Student: What surface of the target, a STAS domain-containing protein from Bacillaceae, does this 86-residue minibinder cover?

Target: MKQVERVFPLPYYRINKNFHIYAYSKEACDLHGIKEHLLDIFDEESLIKIKETVKPEVHKASLEVHLKPLNKQDSIKTADMYVSWENDLYAEVLLHVKDERLSKVTHTLTQLRSRLNDTNFELLEEKEKLEEAIEQSNRLSAPFIVLSSDTAMIPLFGDITTEKMQAVEDSLLKYSQREEIDRLLFDFTGVGEFNRDGLHVLTDMMKSMFYMGAEIIMIGIQPRQAKQLNDLKLPLEINYMHSLQQAVAKYCAQ

Starting binder: STIYEDLLELFKDDPEAQAVVRRARARARRRGEDEDDQMLSSATFYVGDNGNTDENRERAKAIAAKSPDPDFWIGFVDQYFDFARR

Predicted starting complex, target first:
């Protein structure tokens, strides 16, 4: 084996088809010491690749290989191997060893990205659970209570807000249609203030139920609340009763 | 004459109706609410349910016309009397 006298910037070898090294650069020697066979430099996985790819028939090859560490403390080095066969007898081999620092940074970035994705998924799941709990709480604040075959009651509590009315609108409309309700009793006894936008959501829901054929009756509404509804000038007939007891006596007595 | 006085006169022969009016007035005072509104509402429900005649309807509307919001209260009386009739 001969060391090439002139300096090559990279590890270089001259080999035959059996991977015998006939010449090498100083950089090759510095990388792994003096070796007689090219295959002694690389890990077992790389040997399979080299044997399959580095043949005179191929003429030129480029492949990624892993170097055996010189001692246990060294990390495994990755290199690109470039092979060029001049003829069926000899090939020129060049190694470009990759930067170990860049490889570590790339690995760390991949790990951090994976952790971030897991955290984002967990946050989305918690948000969905919270949204479901809020929706369930809102549904419980305006239940749909079937009193007879054709009459149902919707008790309302607290202030009439956009959030509250929007949370229950779809389910109340579905229950009214599904149960074939002809008469809907909205119980305002526990109601506080009308939020302007919340009142519009409530009255739009009442209008939808009215157009589906339901009679709308308000129970326990205060005069100021009735005036607020009247000020909206709804194209909707609304009937009033002072108590639930009166409504039950009128519509549910046999 | 006040709405209170007119409602008591409307119900001069009905002590239960007079009690309804007085209770509505007392309740409105305790809560700082409009006394006339509460009395008109309670009286309309009572007479609509228990004395729903054309005479009482016109008398109730005449009393409602004394409200600061007469168009609303007149309409409320008409609507409830129509609804309570069966």
């Amino acid at each position: 084996m001969k060391q090439v006298e002139r300096v090559f910037p990279l590890p270089y070898y001259r080999i035959n088809k059996n991977f015998h090294i006939y010449a090498y650069s100083k950089e090759a020697c510095d990388l792994h010491g003096i070796k007689e066979h090219l295959l002694d430099i690389f890990d077992e996985e790389s040997l399979i690749k080299i044997k399959e790819t580095v043949k005179p028939e191929v003429h030129k090859a480029s492949l990624e290989v892993h170097l055996k560490p010189l001692n246990k403390q060294d990390s495994i080095k990755t290199a690109d191997m470039y092979v060029s066969w001049e003829n069926d007898l000899y090939a020129e081999v060049l190694l470009h060893v990759k930067d170990e620092r860049l490889s570590k940074v790339t690995h760390t970035l991949t790990q951090l990205r994976s952790r971030l994705n897991d955290t984002n998924f967990e946050l989305l799941e918690e948000k969905e659970k919270l949204e479901e709990a809020i929706e369930q709480s809102n549904r419980l604040s305006a239940p749909f209570i079937v009193l007879s075959s054709d009459t149902a009651m919707i008790p309302l509590f607290g202030d009439i807000t956009t959030e509250k009315m929007q949370a229950v609108e779809d389910s109340l409309l579905k229950y009214s249609q599904r149960e074939e309700i002809d008469r809907l009793l909205f119980d305002f006894t526990g109601v506080g203030e009308f939020n302007r936008d919340g009142l519009h959501v409530l009255t739009d829901m009442m209008k939808s139920m009215f157009y589906m054929g339901a009679e709308i009756i308000m129970i326990g509404i205060q005069p100021r609340q009735a005036k607020q509804l009247n000020d909206l000038k709804l194209p909707l007939e609304i009937n009033y009763m002072h108590s639930l007891q009166q409504a039950v006596a009128k519509y549910c007595a046999q | 004459s006040t709405i209170y006085e007119d409602l008591l006169e409307l119900f001069k022969d009905d002590p239960e109706a007079q009690a309804v009016v007085r209770r509505a007035r007392a309740r409105a005072r305790r809560r700082g609410e409009d006394e006339d509104d509460q009395m008109l509402s309670s009286a309309t429900f009572y007479v609509g349910d228990n004395g729903n005649t054309d005479e009482n309807r016109e008398r109730a509307k005449a009393i409602a016309a004394k409200s600061p919001d007469p168009d609303f209260w007149i309409g409320f009386v008409d609507q409830y009397f129509d609804f309570a009739r069966r």

Tutor: It covers a helix bearing Pro223, Ala226 and Lys227, and neighbouring strands bearing Ile217, Tyr240 and Met241, mainly with its third and fifth helices. Residues numbered above 200 are the target's; the others we discuss are the binder's. All structures and binding changes here are computed predictions, not measurements. Each mutant is compared with the template, the best design so far.

Student: Does Gln79Phe leave binding intact?

Tutor: No, it is predicted to impair binding. Gln79, on the fifth helix, hydrogen-bonds to the backbone of Ile238 and rests against Tyr240. Phenylalanine adds bulk and cannot form that bond, and the mutant has no reliable placement on the target.

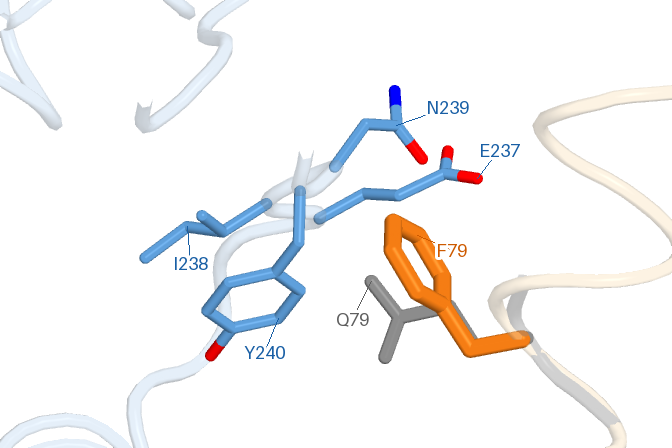
Gln79Phe overlaid on the template's pose, with the old side chain gray, the new one orange, and target residues, including Ile238 and Tyr240, blue. In every panel, a dashed line is a polar contact in that particular model; a bond that most other predictions lack is treated as absent in the text.

Student: With Phe72Val, does the binder become less sticky?

Tutor: Yes, far less sticky in the prediction. Phe72, also on the fifth helix, lies against Ala226, Lys227 and Asn230. Valine is hydrophobic too, but probably too short to cover that patch, and the docking becomes uncertain.

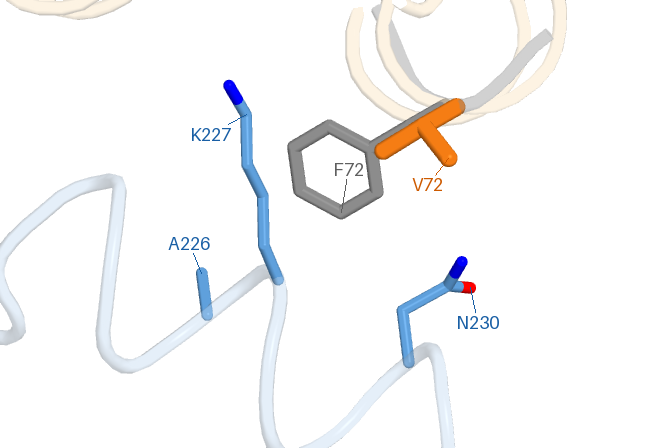
Phe72Val overlaid on the template's pose, beside target Ala226, Lys227 and Asn230.

Student: Would Asp69Asn help or hurt the interaction?

Tutor: It is predicted to hurt badly. Asp69 sits in a loop and only grazes Lys227, yet the mutant lacks a dependable pose. Losing a negative charge near the lysine may matter, but so slight a contact doesn't explain so large a drop.

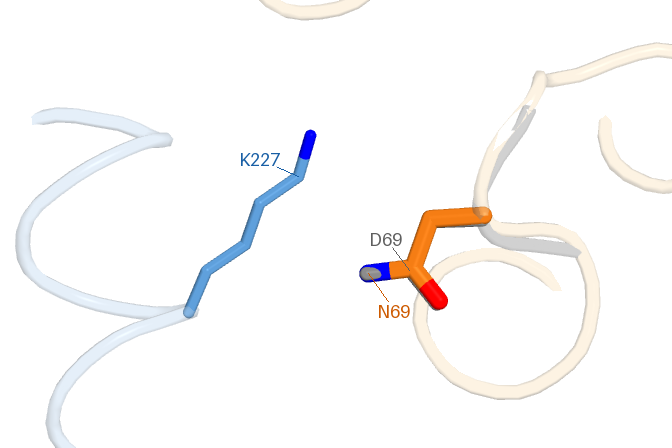
Asp69Asn overlaid on the template's pose, near target Lys227.

Student: Assume Tyr80His is introduced. Is binding predicted to drop?

Tutor: No, it's predicted to rise sharply, and this mutant becomes the template. Tyr80, on the fifth helix, leans on Tyr240, whereas histidine hydrogen-bonds to that residue's backbone. The smaller ring may bring a nitrogen to a suitable distance from the strand.

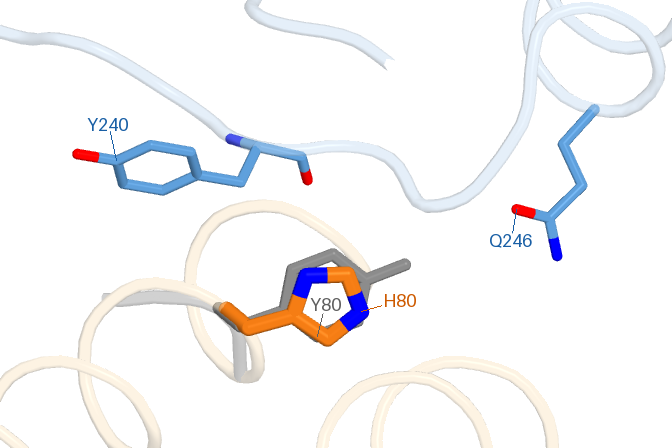
Tyr80His with target Tyr240 and Gln246.

Student: Before I put Phe72Ser on the order sheet, does it hurt binding?

Tutor: Yes, predicted binding suffers greatly. No convincing complex emerges once the ring against Ala226, Lys227 and Asn230 is gone. Small, polar serine presumably leaves the alanine and the lysine's hydrocarbon stem uncovered.

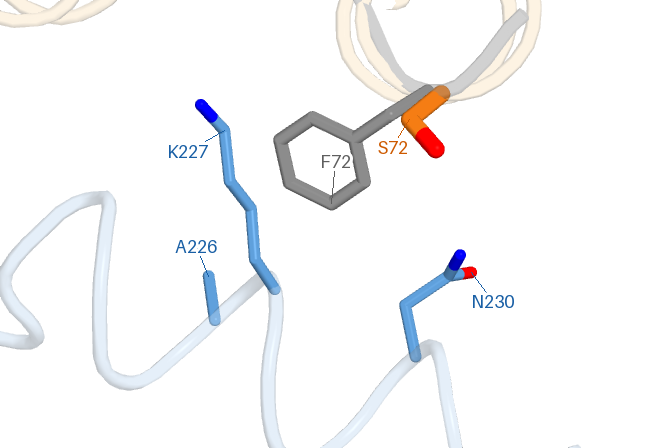
Phe72Ser overlaid on the template's pose, facing target Ala226, Lys227 and Asn230.

Student: Is Glu33Gln likely to hurt the interaction?

Tutor: Yes, it is expected to hurt considerably. This loop glutamate forms a salt bridge with Arg224 in the starting design, but has no steady partner in the current template. Neutral glutamine leaves the placement unresolved. Overall charge might contribute, though the contacts offer no explanation.

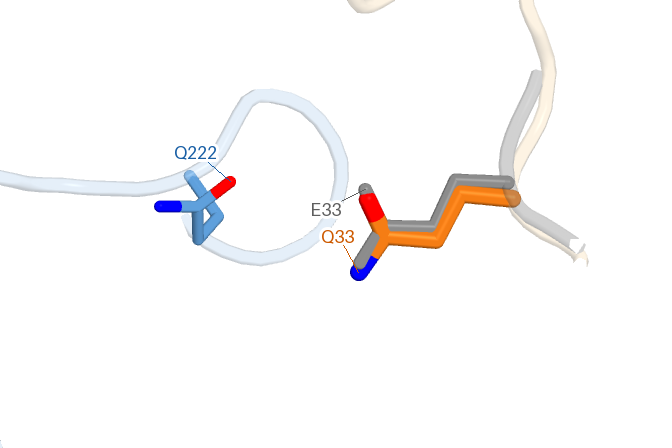
Glu33Gln with target Gln222.

Student: Does Phe72Tyr leave binding intact?

Tutor: No, it severely impairs modelled binding. The ring is retained, yet the binder has no trustworthy pose. Perhaps the site formed by Ala226, Lys227 and Asn230 lacks room or a hydrogen-bond partner for the added hydroxyl.

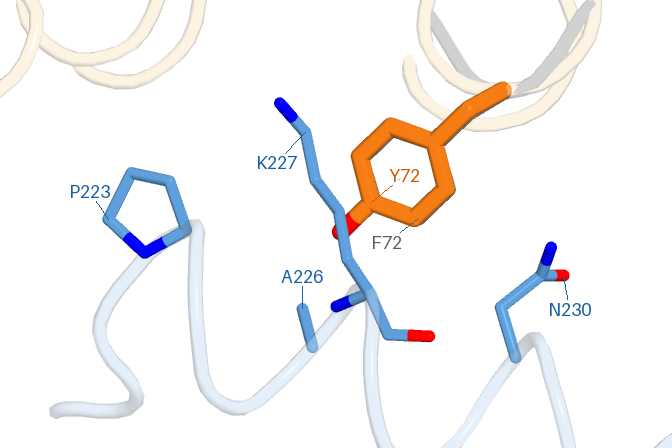
Phe72Tyr overlaid on the template's pose, among target Pro223, Ala226, Lys227 and Asn230.

Student: Does Phe72Glu make the binder less sticky?

Tutor: Yes, it is predicted to be much less sticky. Glutamate could in principle pair with Lys227, but no settled arrangement appears. Together, the swaps here suggest that this patch needs phenylalanine's broad, nonpolar face.

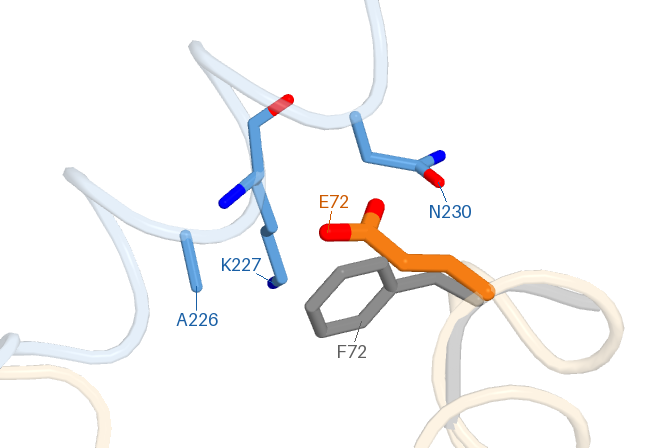
Phe72Glu overlaid on the template's pose, beside target Ala226, Lys227 and Asn230.

Student: Would Phe83Glu help or hurt?

Tutor: Hurt, by a wide computed margin. Phe83, late in the fifth helix, nestles against Ile217, Asn239 and Met241. The mutant cannot be placed reliably, plausibly because a charge is costly beside those hydrophobic isoleucine and methionine side chains.

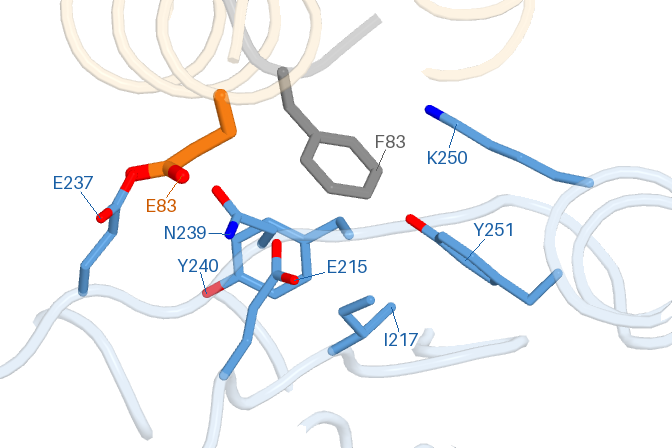
Phe83Glu overlaid on the template's pose, near target Glu215, Ile217 and Asn239.

Student: Suppose Phe83Ile is introduced. Is binding predicted to drop?

Tutor: Yes, predicted to drop steeply. Isoleucine keeps the position greasy, but the docking is again doubtful. Its shorter, branched shape probably cannot span Ile217, Asn239 and Met241 as a flat ring does.

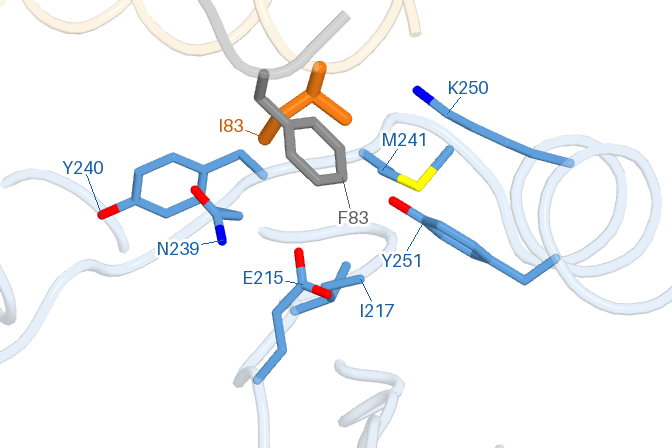
Phe83Ile with target Ile217, Asn239 and Met241.

Student: Before I order Phe45Met, does it hurt binding?

Tutor: Yes, modelled binding suffers heavily. Phe45, on the third helix, presses against Tyr240, Met241 and His242. With methionine there is no clear bound position, suggesting that a flexible chain substitutes poorly for the rigid ring.

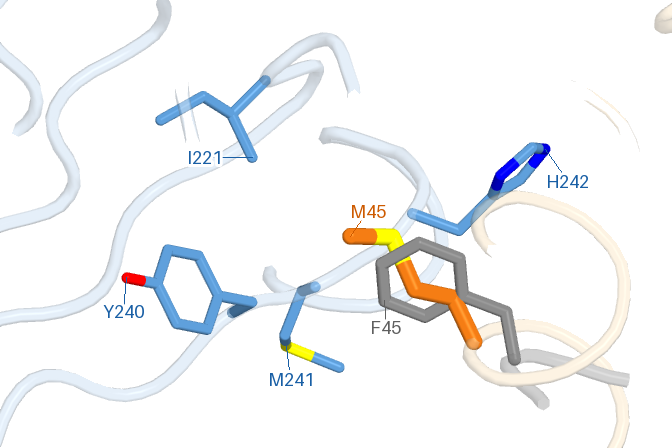
Phe45Met with target Tyr240, Met241 and His242.

Student: Is Phe83Tyr likely to hurt the interaction?

Tutor: Yes, a large loss is predicted. Adding a hydroxyl to the ring that meets Ile217, Asn239 and Met241 is enough to put the pose in doubt. This site seems selective for both shape and nonpolar character.

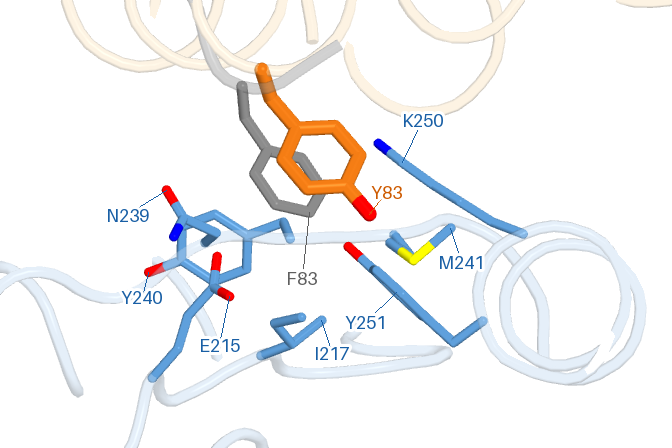
Phe83Tyr overlaid on the template's pose, beside target Ile217, Asn239 and Met241.

Student: Does Gln79Trp leave binding intact?

Tutor: No, predicted binding is far weaker. Glutamine's contacts with Ile238 and Tyr240 give way to an ill-defined complex. As with phenylalanine here, a big ring may crowd the target's strand.

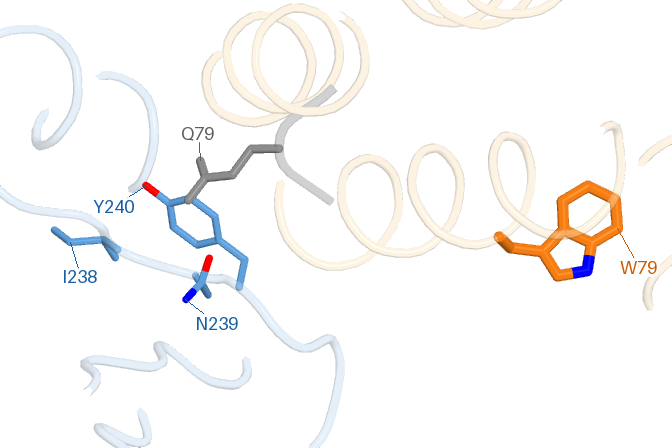
Gln79Trp overlaid on the template's pose, near target Ile238, Asn239 and Tyr240.

Student: With Gln79Ser, does the binder become less sticky?

Tutor: No, it is predicted to become stickier, and the swap joins His80 in the template. Serine merely brushes Ile238, so glutamine's hydrogen bond appears dispensable. Elsewhere, Asp69 gains a salt bridge with Lys227. A smaller side chain may let the helix settle more comfortably.

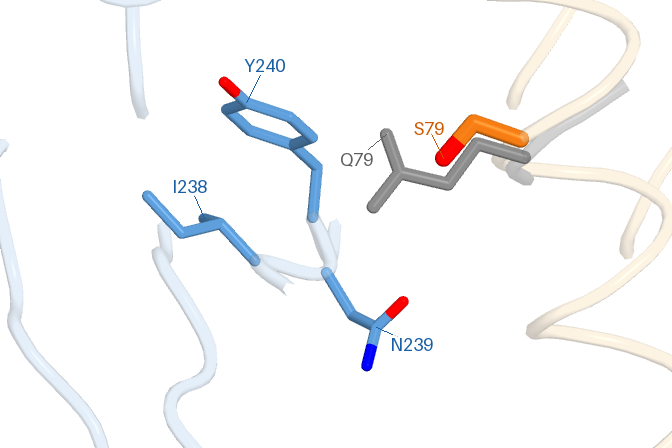
Gln79Ser with target Ile238, Asn239 and Tyr240.

Student: Would Ser41Trp help or hurt?

Tutor: Help, according to the prediction, so it enters the template. Ser41, on the third helix, hardly reaches Pro223. Tryptophan hydrogen-bonds to the backbone of Ile221 and fits against Ile221, Pro223, Ala226 and Tyr240. The Asp69 salt bridge and His80 hydrogen bond disappear, but filling this largely nonpolar space apparently outweighs both.

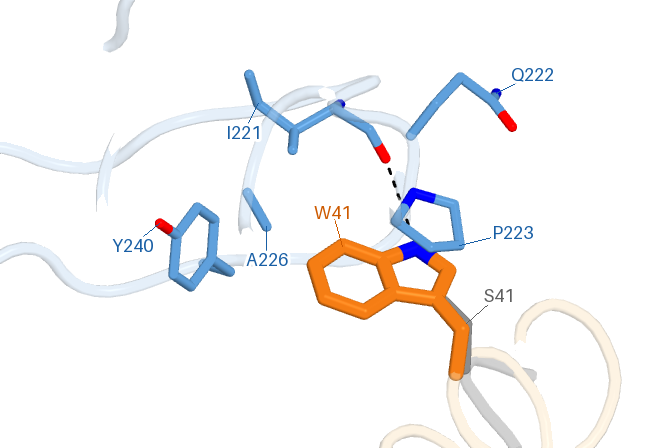
Ser41Trp with target Ile221, Pro223, Ala226 and Tyr240.

Student: Assume Trp41Tyr is introduced. Is binding predicted to drop?

Tutor: Yes, it's predicted to drop. Tyrosine keeps the backbone hydrogen bond and the packing against Ile221 and Pro223, but loses Ala226 and Tyr240. That suggests tryptophan's wider double ring matters beyond the bond it donates.

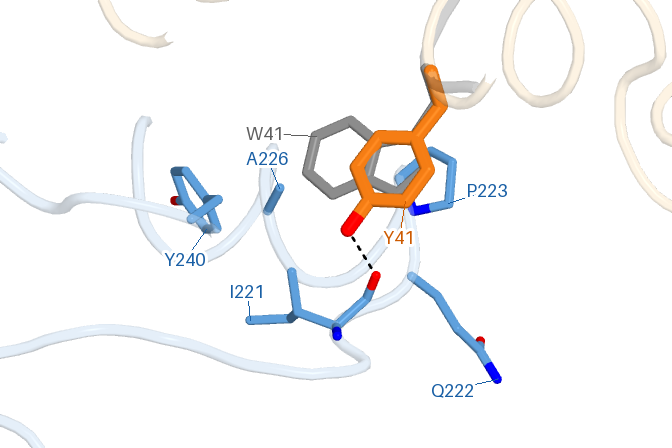
Trp41Tyr with target Ile221, Pro223, Ala226 and Tyr240.

Student: Before Ser79Asn goes on the order sheet, does it hurt binding?

Tutor: No, it's predicted to be essentially neutral, and the template keeps serine. Serine now just skims Ile238 and Asn239, while asparagine makes no lasting contact. Staying compact seems to matter more here than touching the target.

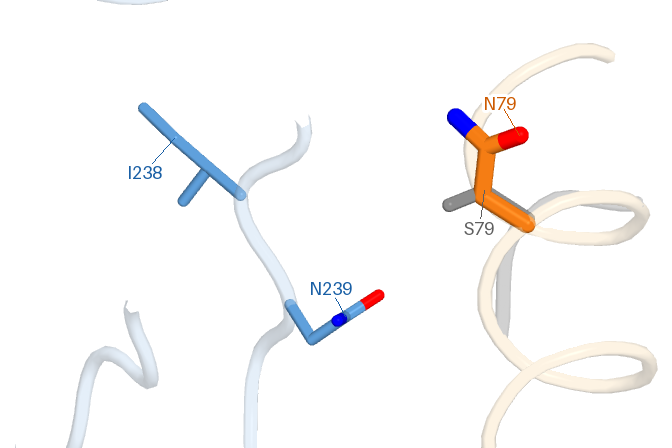
Ser79Asn with target Ile238 and Asn239.

Student: Which design ranks best overall?

Tutor: Ser41Trp/Gln79Ser/Tyr80His, with a confidently modelled interface and far better predicted binding than the start.

Its sequence: STIYEDLLELFKDDPEAQAVVRRARARARRRGEDEDDQMLWSATFYVGDNGNTDENRERAKAIAAKSPDPDFWIGFVDSHFDFARR

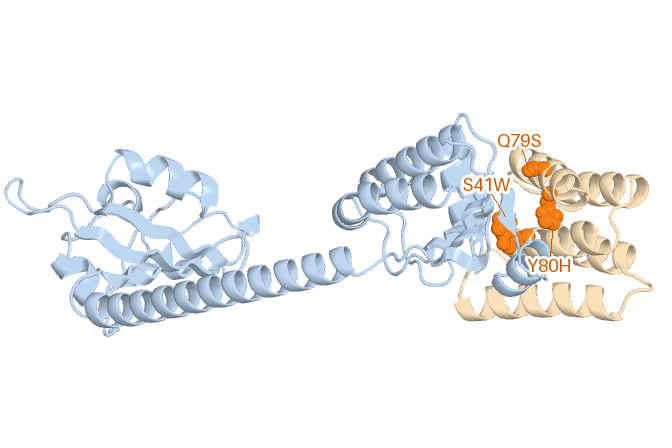
The whole final complex, with the target pale blue, the binder pale orange and the Ser41Trp/Gln79Ser/Tyr80His side chains as orange spheres.

Student: So what does this target want from a binder?

Tutor: The predictions favor a core of closely fitted rings: tryptophan at 41 reaching Ile221 and Tyr240, phenylalanine at 72 against the target's helix, and phenylalanines at 45 and 83 on its strands. Trp73 and Phe76 add packing. Around them, Asp37 pairs with Lys227 and Arg86 with Glu215 and Glu237, while Gln38 hydrogen-bonds to Gln222 and Asp49 to Gln246, though no swap tests these supporting positions.

They also favor a small polar residue at 79 and histidine over tyrosine at 80, even though its hydrogen bond doesn't persist. They argue against bulky rings at 79, neutralizing Glu33 or Asp69, and replacing Phe45, Phe72 or Phe83, even with chemically similar side chains.